Tuning a minibinder against hemerythrin

The target is hemerythrin from Pseudomonadota: MSLIEWDEKFSVGVAAVDHEHRELIGLVNETYDRLQRPDAGVTVPDFLGEIYARISAHFALEENLMRAKNYAQFAEHKADHERLLDEIRDIMDDYEDGDSEAFDEQQFALRLGEWFTGHFRTHDARLHRNLD

The starting binder has 90 residues: SPRQRTMEYFLEFLLANPDIEFSDTQFDAIGYAMKSRLKSKLADDFLEENLGITPDSGDGKEIAKALFRFFKENPEKAEELRRALRAERQ

The two are predicted to dock like this:
Amino acid sequence: MSLIEWDEKFSVGVAAVDHEHRELIGLVNETYDRLQRPDAGVTVPDFLGEIYARISAHFALEENLMRAKNYAQFAEHKADHERLLDEIRDIMDDYEDGDSEAFDEQQFALRLGEWFTGHFRTHDARLHRNLD
Amino acid sequence: SPRQRTMEYFLEFLLANPDIEFSDTQFDAIGYAMKSRLKSKLADDFLEENLGITPDSGDGKEIAKALFRFFKENPEKAEELRRALRAERQ
């Protein structure tokens, strides 16, 4: 069962970026699916490193595109990127400090899906409309 | 393993995007992910041999910057490590 289904509104209109969107959606869906199985033995930390690295690479692609195009909303778009990275880092730090007892792993996957779809529907959709 | 996939992905990304530039926050994220989630003796040995970096030492962000510079200047080494990691995973 997929947490996030691809929606054409998630497209930026640039093949490399859209490829990474699809890969990130796939990774979020995989994380959600594997956390739904009680016996899987899979936890948030098992996927966090890959998610974090892929998100960072994806944001770099978008920011390089925005700089090359002199995109007017670059600062606002980048601020949203920074907010997401900071929040993921805080969650990862909580797990390393052992303070994650109250943290619901399924809620983490849902929050991650909300972060991506919210970003795709707002900032990336705006970027798409402004790439000529 | 998911942990080995992180370094393999990063190397593939760098090879596909030779002109990419990362922000300071993005380097921090990459370094954190590599340092805390990459548990590979092969990768650790490679980094020590080629860069003189031990994975448990220093600032993850500075390690990521050093890796980025090294692999940008030496794409053949990036391909070598990527292939070795893929072979180890299989």

The site lies on the target's helices. Its middle is lined by small or nonpolar residues such as Ala53, Ser56, Ala57, Ala60 and Leu61, with Tyr52 alongside and charged residues such as Glu20, Asp46, Arg54, Glu63, Arg89 and Glu96 around them. The binder faces it with helices 1 and 2 and the adjoining loops. All structures and binding outcomes here are computed, and none is measured.

Each design makes one change to the parent sequence, the best binder so far, and is compared with it. The changed residue always belongs to the binder, and the residues it touches belong to the target.

Design 1. Problem: Ala29, in helix 2, rests against Tyr52. What does A29G do? Solution: The change is predicted to be advantageous, and this design becomes the parent sequence. Gly29 only grazes Tyr52, Ala53 and Ser56, while the binder's Phe22 gains contact with target Ala57. Some contacts elsewhere are lost, but removing the methyl group may let the helix settle more comfortably.

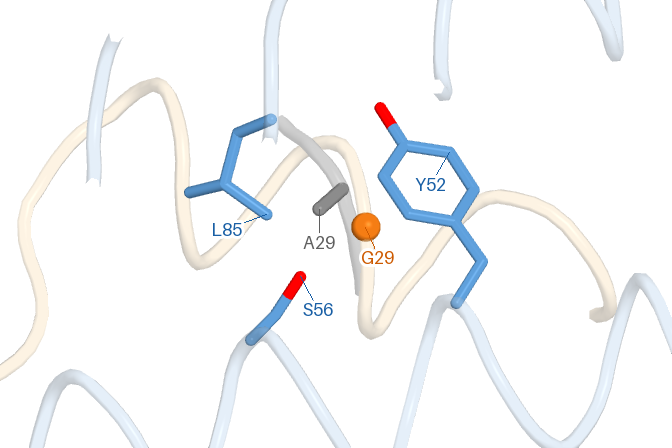
A29G near target Tyr52, Ser56 and Leu85, with the old side chain gray, the new one orange and target residues blue. Dashes in these pictures mark polar contacts in a single prediction; only those that persist from model to model count as bonds in the text.

Design 2. Problem: Phe13, in helix 1, lies on Ala57 and Leu61. How does F13R fare? Solution: It is predicted to be damaging. Arg13 forms a salt bridge with Glu20 but leaves the nonpolar patch. The ion pair probably cannot repay the lost ring packing.

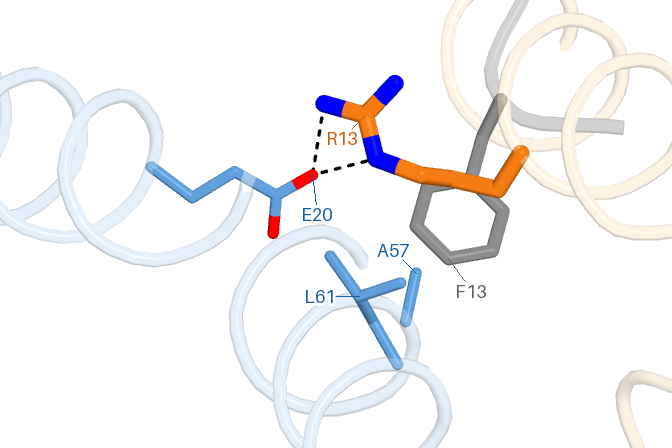
F13R with target Glu20, Ala57 and Leu61.

Design 3. Problem: Gln26, in helix 2, contacts Ser56 and Ala60 and hydrogen-bonds to Glu63. What follows from Q26T? Solution: The prediction is a damaging change. Thr26 still meets Ser56 and Ala60, but seems too short to reach Glu63. The binder's neighboring Thr25 also loses its hydrogen bond to target Glu82.

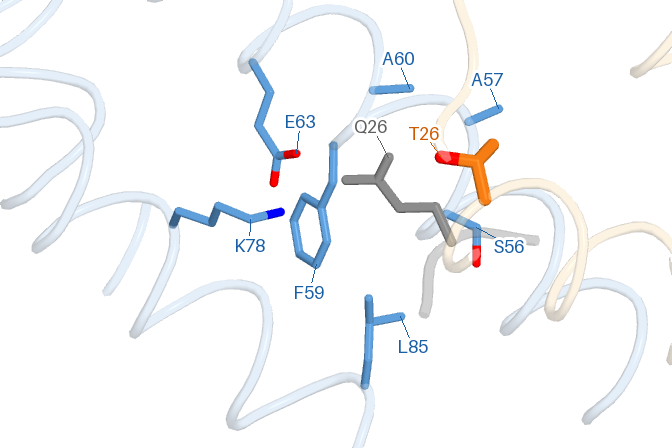
Q26T with target Ser56, Ala60, Glu63 and their neighbors.

Design 4. Problem: Ile20, in the loop between helices 1 and 2, sits against Ala60 and Asn64. What is the effect of I20L? Solution: This swap is predicted to be damaging. Leu20 keeps those partners and adds Leu61, though the binder's Phe22 slips off target Ala57. Branching at a different carbon may disturb the loop's fit.

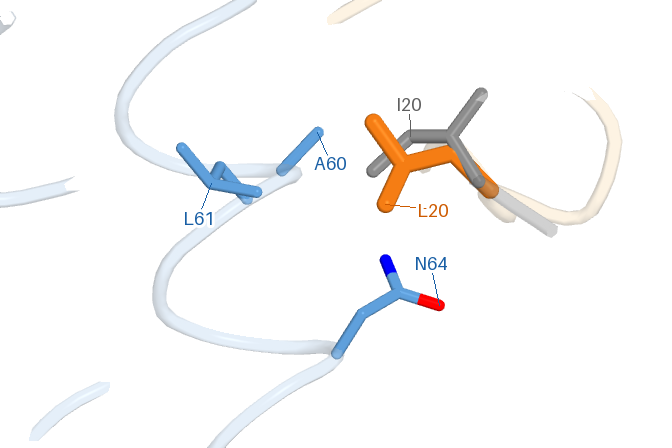
I20L with target Ala60, Leu61 and Asn64.

Design 5. Problem: Ile30, in helix 2, only brushes Ala53, Ser56 and Ala57. What happens with I30L? Solution: The change is predicted to be tolerated, without gain, so the parent sequence stays. Leu30 brushes the same residues, and such light contact probably asks little of side-chain shape.

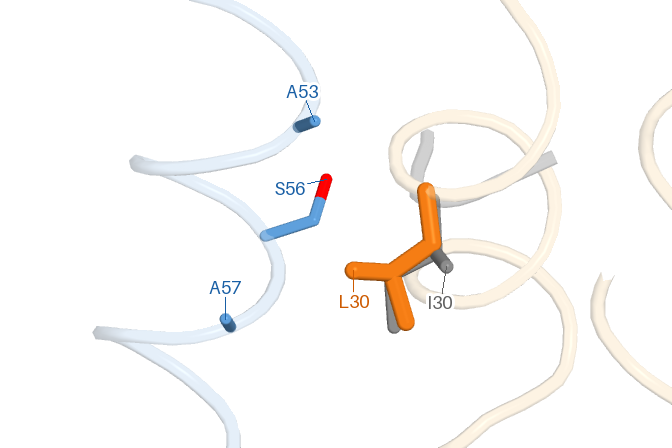
I30L with target Ala53, Ser56 and Ala57.

Design 6. Problem: Arg3, in the N-terminal loop, has no lasting target contact in this parent sequence. What does R3F do? Solution: It is predicted to be neutral and is not kept. Phe3 finds no steady partner either, so there is apparently little to lose or gain in this pose.

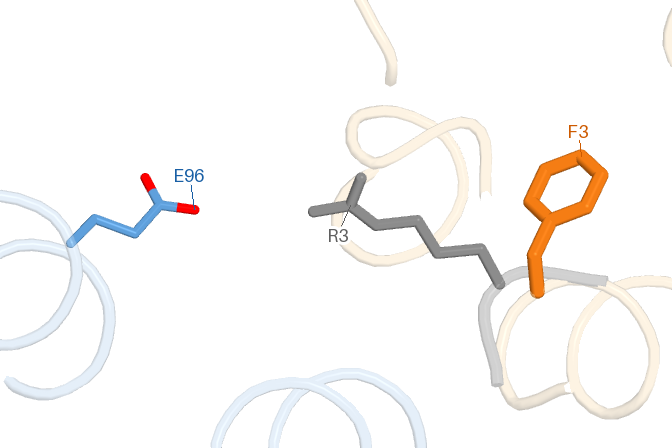
R3F with target Glu96.

Design 7. Problem: Phe22, in the loop before helix 2, covers Ala57 and Ala60. How does F22Q turn out? Solution: The change is predicted to be severely damaging. Gln22 hardly reaches Ser56 and Ala60, the binder shifts position, and its Tyr32 leaves target Tyr52. The ring likely anchors the binder on the alanines, which offer little to a polar amide.

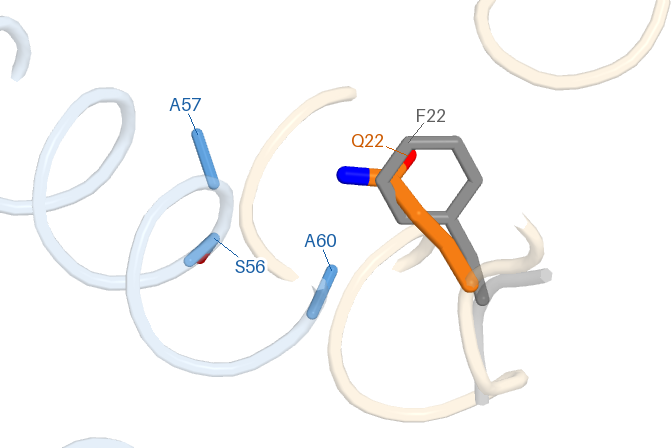
F22Q with target Ser56, Ala57 and Ala60.

Design 8. Problem: Ala33, in helix 2, makes no steady contact with the target. What comes of A33R? Solution: This change is predicted to be advantageous, and it joins A29G in the parent sequence. Arg33 forms salt bridges with Asp46 and Glu96, hydrogen-bonds to the Pro45 backbone, and lies along Pro45, Gly49 and Met92. Its length and charge appear to suit this acidic edge. Farther off, the binder's Arg3 now pairs with target Glu30 and Glu50, and its Gln4 bonds to target Arg54.

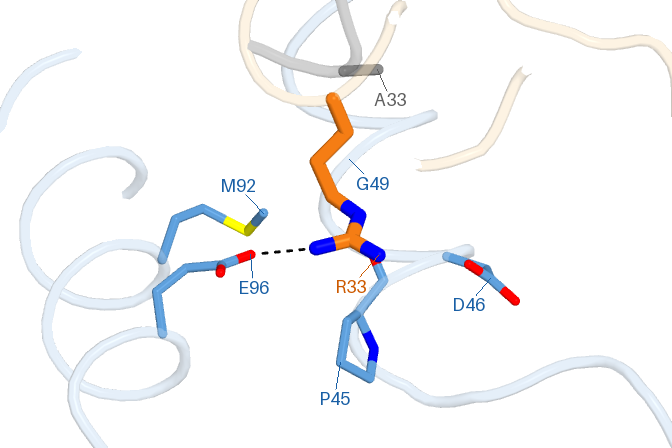
A33R with target Pro45, Asp46, Gly49, Met92 and Glu96.

Design 9. Problem: Tyr32, in helix 2, nestles among Tyr52, Arg89, Met92 and Glu96, and hydrogen-bonds to Asp93 and the Met92 and Asp93 backbone. What does Y32K bring? Solution: A strongly damaging effect is predicted. Lys32 retains Tyr52 and forms salt bridges with Asp93 and Glu96, but gives up the other packing and the backbone bonds. Charge alone seems a poor substitute for a broad ring tipped with a hydroxyl.

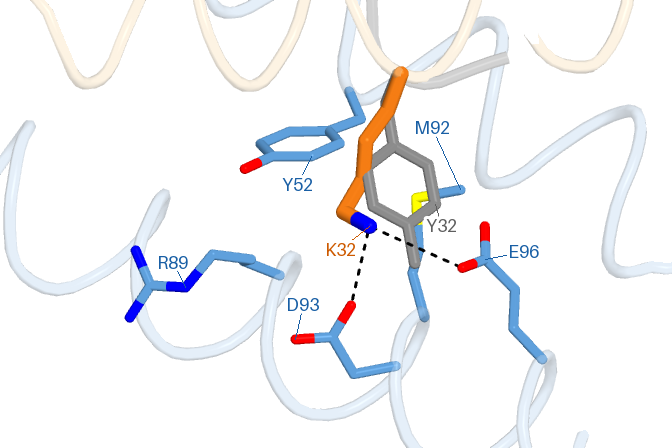
Y32K with target Tyr52, Arg89, Met92, Asp93 and Glu96.

Design 10. Problem: Thr6, in helix 1, just grazes Ala53. How does T6K compare? Solution: It is predicted to be damaging. Lys6 only skims Gly49 and Ala53, and the binder's Arg3 and Gln4 lose their target bonds. A charge with no partner beside these small residues may be unfavorable.

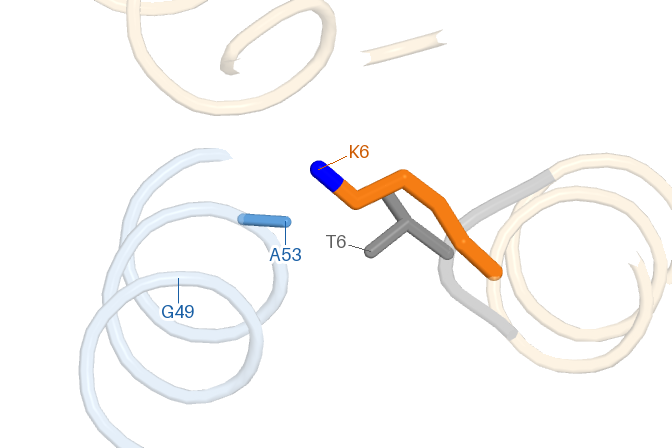
T6K with target Gly49 and Ala53.

Design 11. Problem: Glu21, in the loop before helix 2, lightly touches Ala60, Asn64 and Arg67. What is the result of E21S? Solution: The prediction is a tolerated change with no benefit, and it is set aside. Ser21 gains a hydrogen bond to Arg67, but at the rim such a bond probably adds little over contact with water.

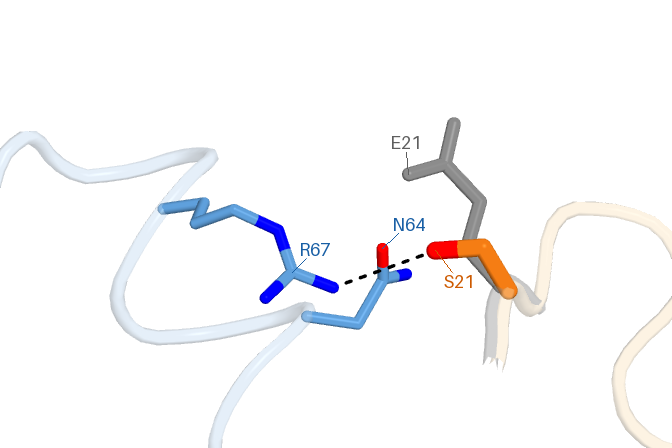
E21S with target Asn64 and Arg67.

Design 12. Problem: Thr6 of helix 1 still has only its faint contact with Ala53. What does T6F do? Solution: It is predicted to be tolerated, and the parent sequence stands. Phe6 settles on Ala53 and Arg54, so there is room for bulk. The gain may be offset as the binder's Ile20 and Ile30 lose contact with target Leu61 and Ala57, respectively.

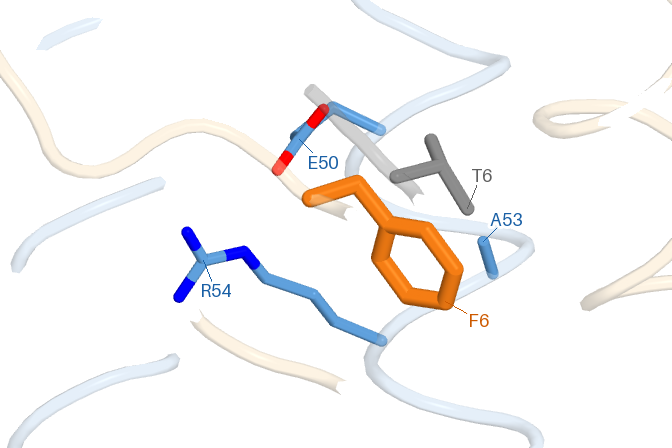
T6F with target Glu50, Ala53 and Arg54.

Design 13. Problem: Ser23, in the loop leading into helix 2, skirts Lys78 and Glu82. What follows from S23L? Solution: The change is predicted to be damaging. Leu23 scarcely meets Glu63 and Lys78, and the bond from binder Thr25 to target Glu82 disappears. A greasy side chain likely fits poorly among these charges, and it cannot cap a helix as serine can.

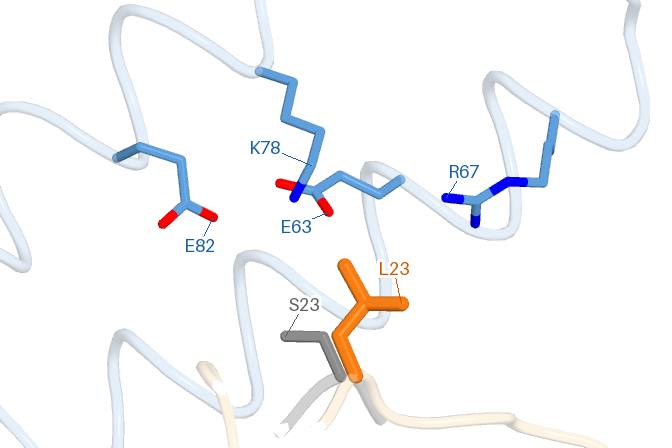
S23L with target Glu63, Arg67, Lys78 and Glu82.

Design 14. Problem: Loop residue Ile20 now contacts Ala60, Leu61 and Asn64. How does I20M fare? Solution: This substitution is predicted to be damaging. Met20 touches the same residues, so local contacts do not explain the result, though the distant binder residues Arg3 and Gln4 lose their bonds. With leucine also faring worse, isoleucine's stiffer shape may matter.

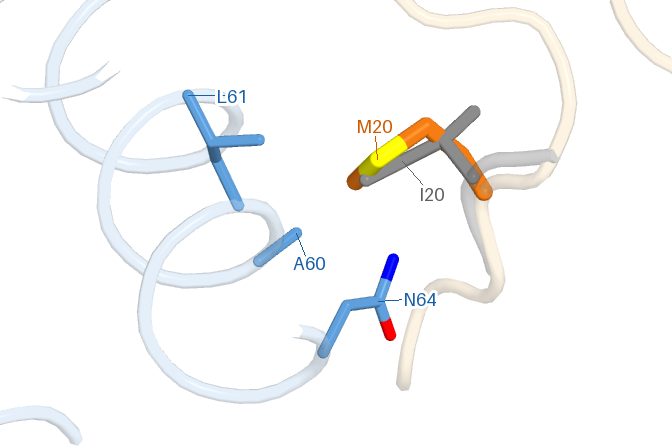
I20M with target Ala60, Leu61 and Asn64.

Design 15. Problem: Gln4, in the N-terminal loop, hydrogen-bonds to Arg54. What happens with Q4E? Solution: A damaging effect is predicted. Glu4 holds no steady contact, even with Arg54, and binder Arg3 loses its salt bridges. Negative charge may be unwelcome in a segment that faces target Glu30 and Glu50.

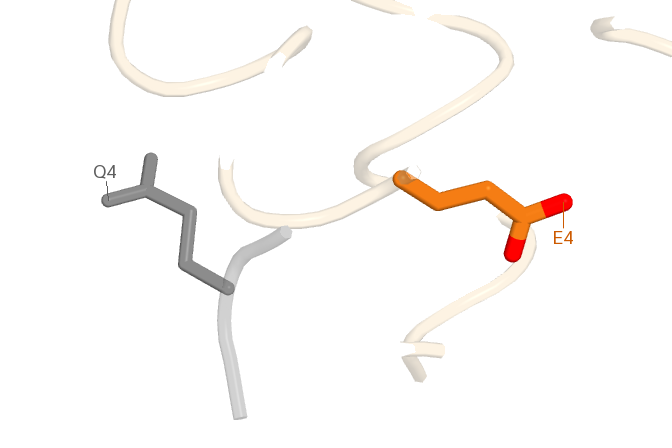
Q4E, with the old binder laid onto the new pose and no target residue close enough to draw.

Design 16. Problem: Arg3, in the same loop, now forms salt bridges with Glu30 and Glu50. What is the effect of R3K? Solution: It is predicted to be damaging. Lys3 has no lasting partner, and the binder's Arg33 loses its packing against target Pro45 and Met92. Arginine's broad guanidinium group may bridge the acids better. R3F was neutral when Arg3 was unengaged, so this position's value seems to depend on the parent sequence.

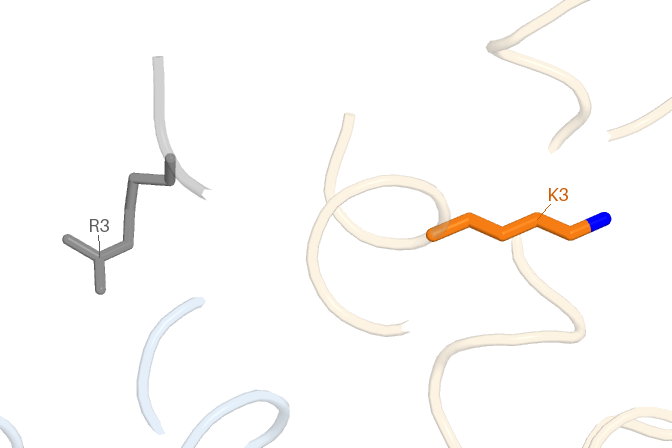
R3K, with the old binder laid onto the new pose and no target residue near enough to show.

Design 17. Problem: Gln26 of helix 2 still lies on Ser56 and Ala60 and bonds to Glu63. What does Q26N do? Solution: The change is predicted to be damaging. Asn26 keeps Ala60 and the Glu63 bond but loses Ser56, and binder Thr25 again lets go of target Glu82. Taken with Q26T, this suggests that glutamine's length is needed to pack and bond at once.

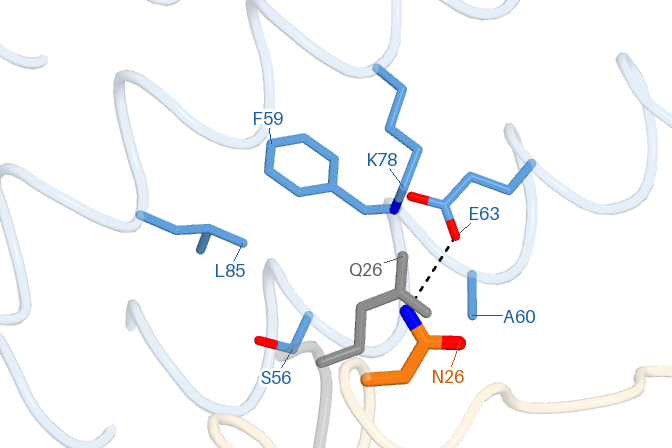
Q26N with target Ser56, Ala60, Glu63 and their neighbors.

Design 18. Problem: Phe13, in helix 1, rests on Ala57. How does F13A turn out? Solution: It is predicted to be heavily damaging. Ala13 makes no steady contact, and the binder's Arg3 and Gln4 lose their bonds. As with F13R, the likely cost is uncovering the nonpolar patch, this time with no salt bridge in return.

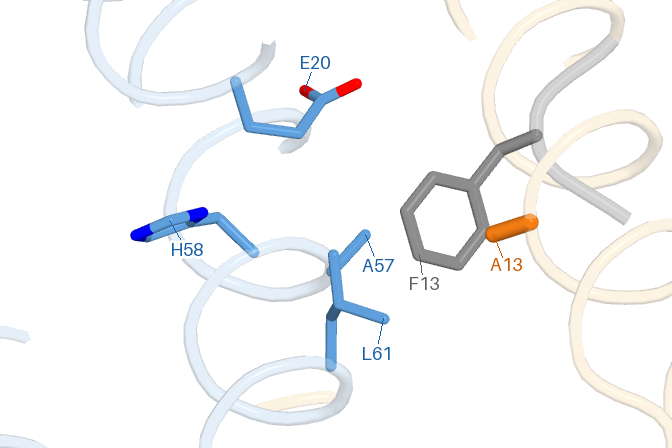
F13A with target Glu20, Ala57, His58 and Leu61.

Design 19. Problem: Asp28, in helix 2, only brushes Tyr52 and Arg89. What comes of D28F? Solution: The change is predicted to be tolerated but no better, and it is not kept. Phe28 leans on Arg89, while binder Ile20 loses target Leu61. This peripheral position seems to accept either an acid or a ring.

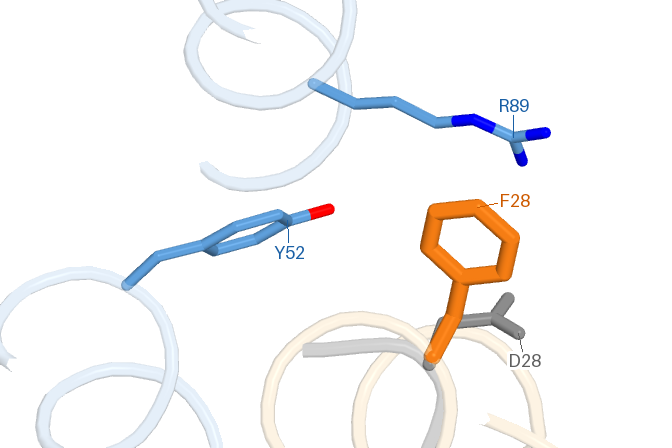
D28F with target Tyr52 and Arg89.

The best binder is design 8, which carries A29G and A33R and is predicted to be far better than the start, with a confidently modelled interface: SPRQRTMEYFLEFLLANPDIEFSDTQFDGIGYRMKSRLKSKLADDFLEENLGITPDSGDGKEIAKALFRFFKENPEKAEELRRALRAERQ

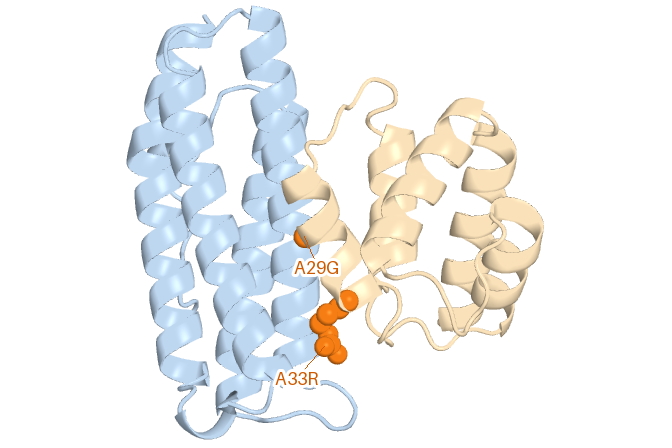
The final complex, with the target pale blue, the binder pale orange and the changed positions as orange spheres.

What does this target want from a binder? The predictions favor aromatic rings at binder positions 13, 22 and 32: phenylalanines over the target's Ala57 and Ala60 patch, and a tyrosine that both packs and hydrogen-bonds near target Tyr52, Met92 and Asp93. Replacing these rings causes the largest predicted losses. Around them, the favored binder residues are isoleucine at 20, a small polar serine at 23, full-length glutamine at 26 and glycine at 29.

At the acidic edges, the predictions favor arginine at binder position 33, reaching target Asp46 and Glu96. With that in place, they also favor binder Arg3 and Gln4, although their contacts come and go readily. Binder positions 21, 28 and 30 tolerate the changes tried, and position 6 accepts phenylalanine but not lysine. The modelled results argue against trading ring packing for a salt bridge, shortening Gln26, putting an acid at position 4, or assuming that a similar side chain will serve equally well.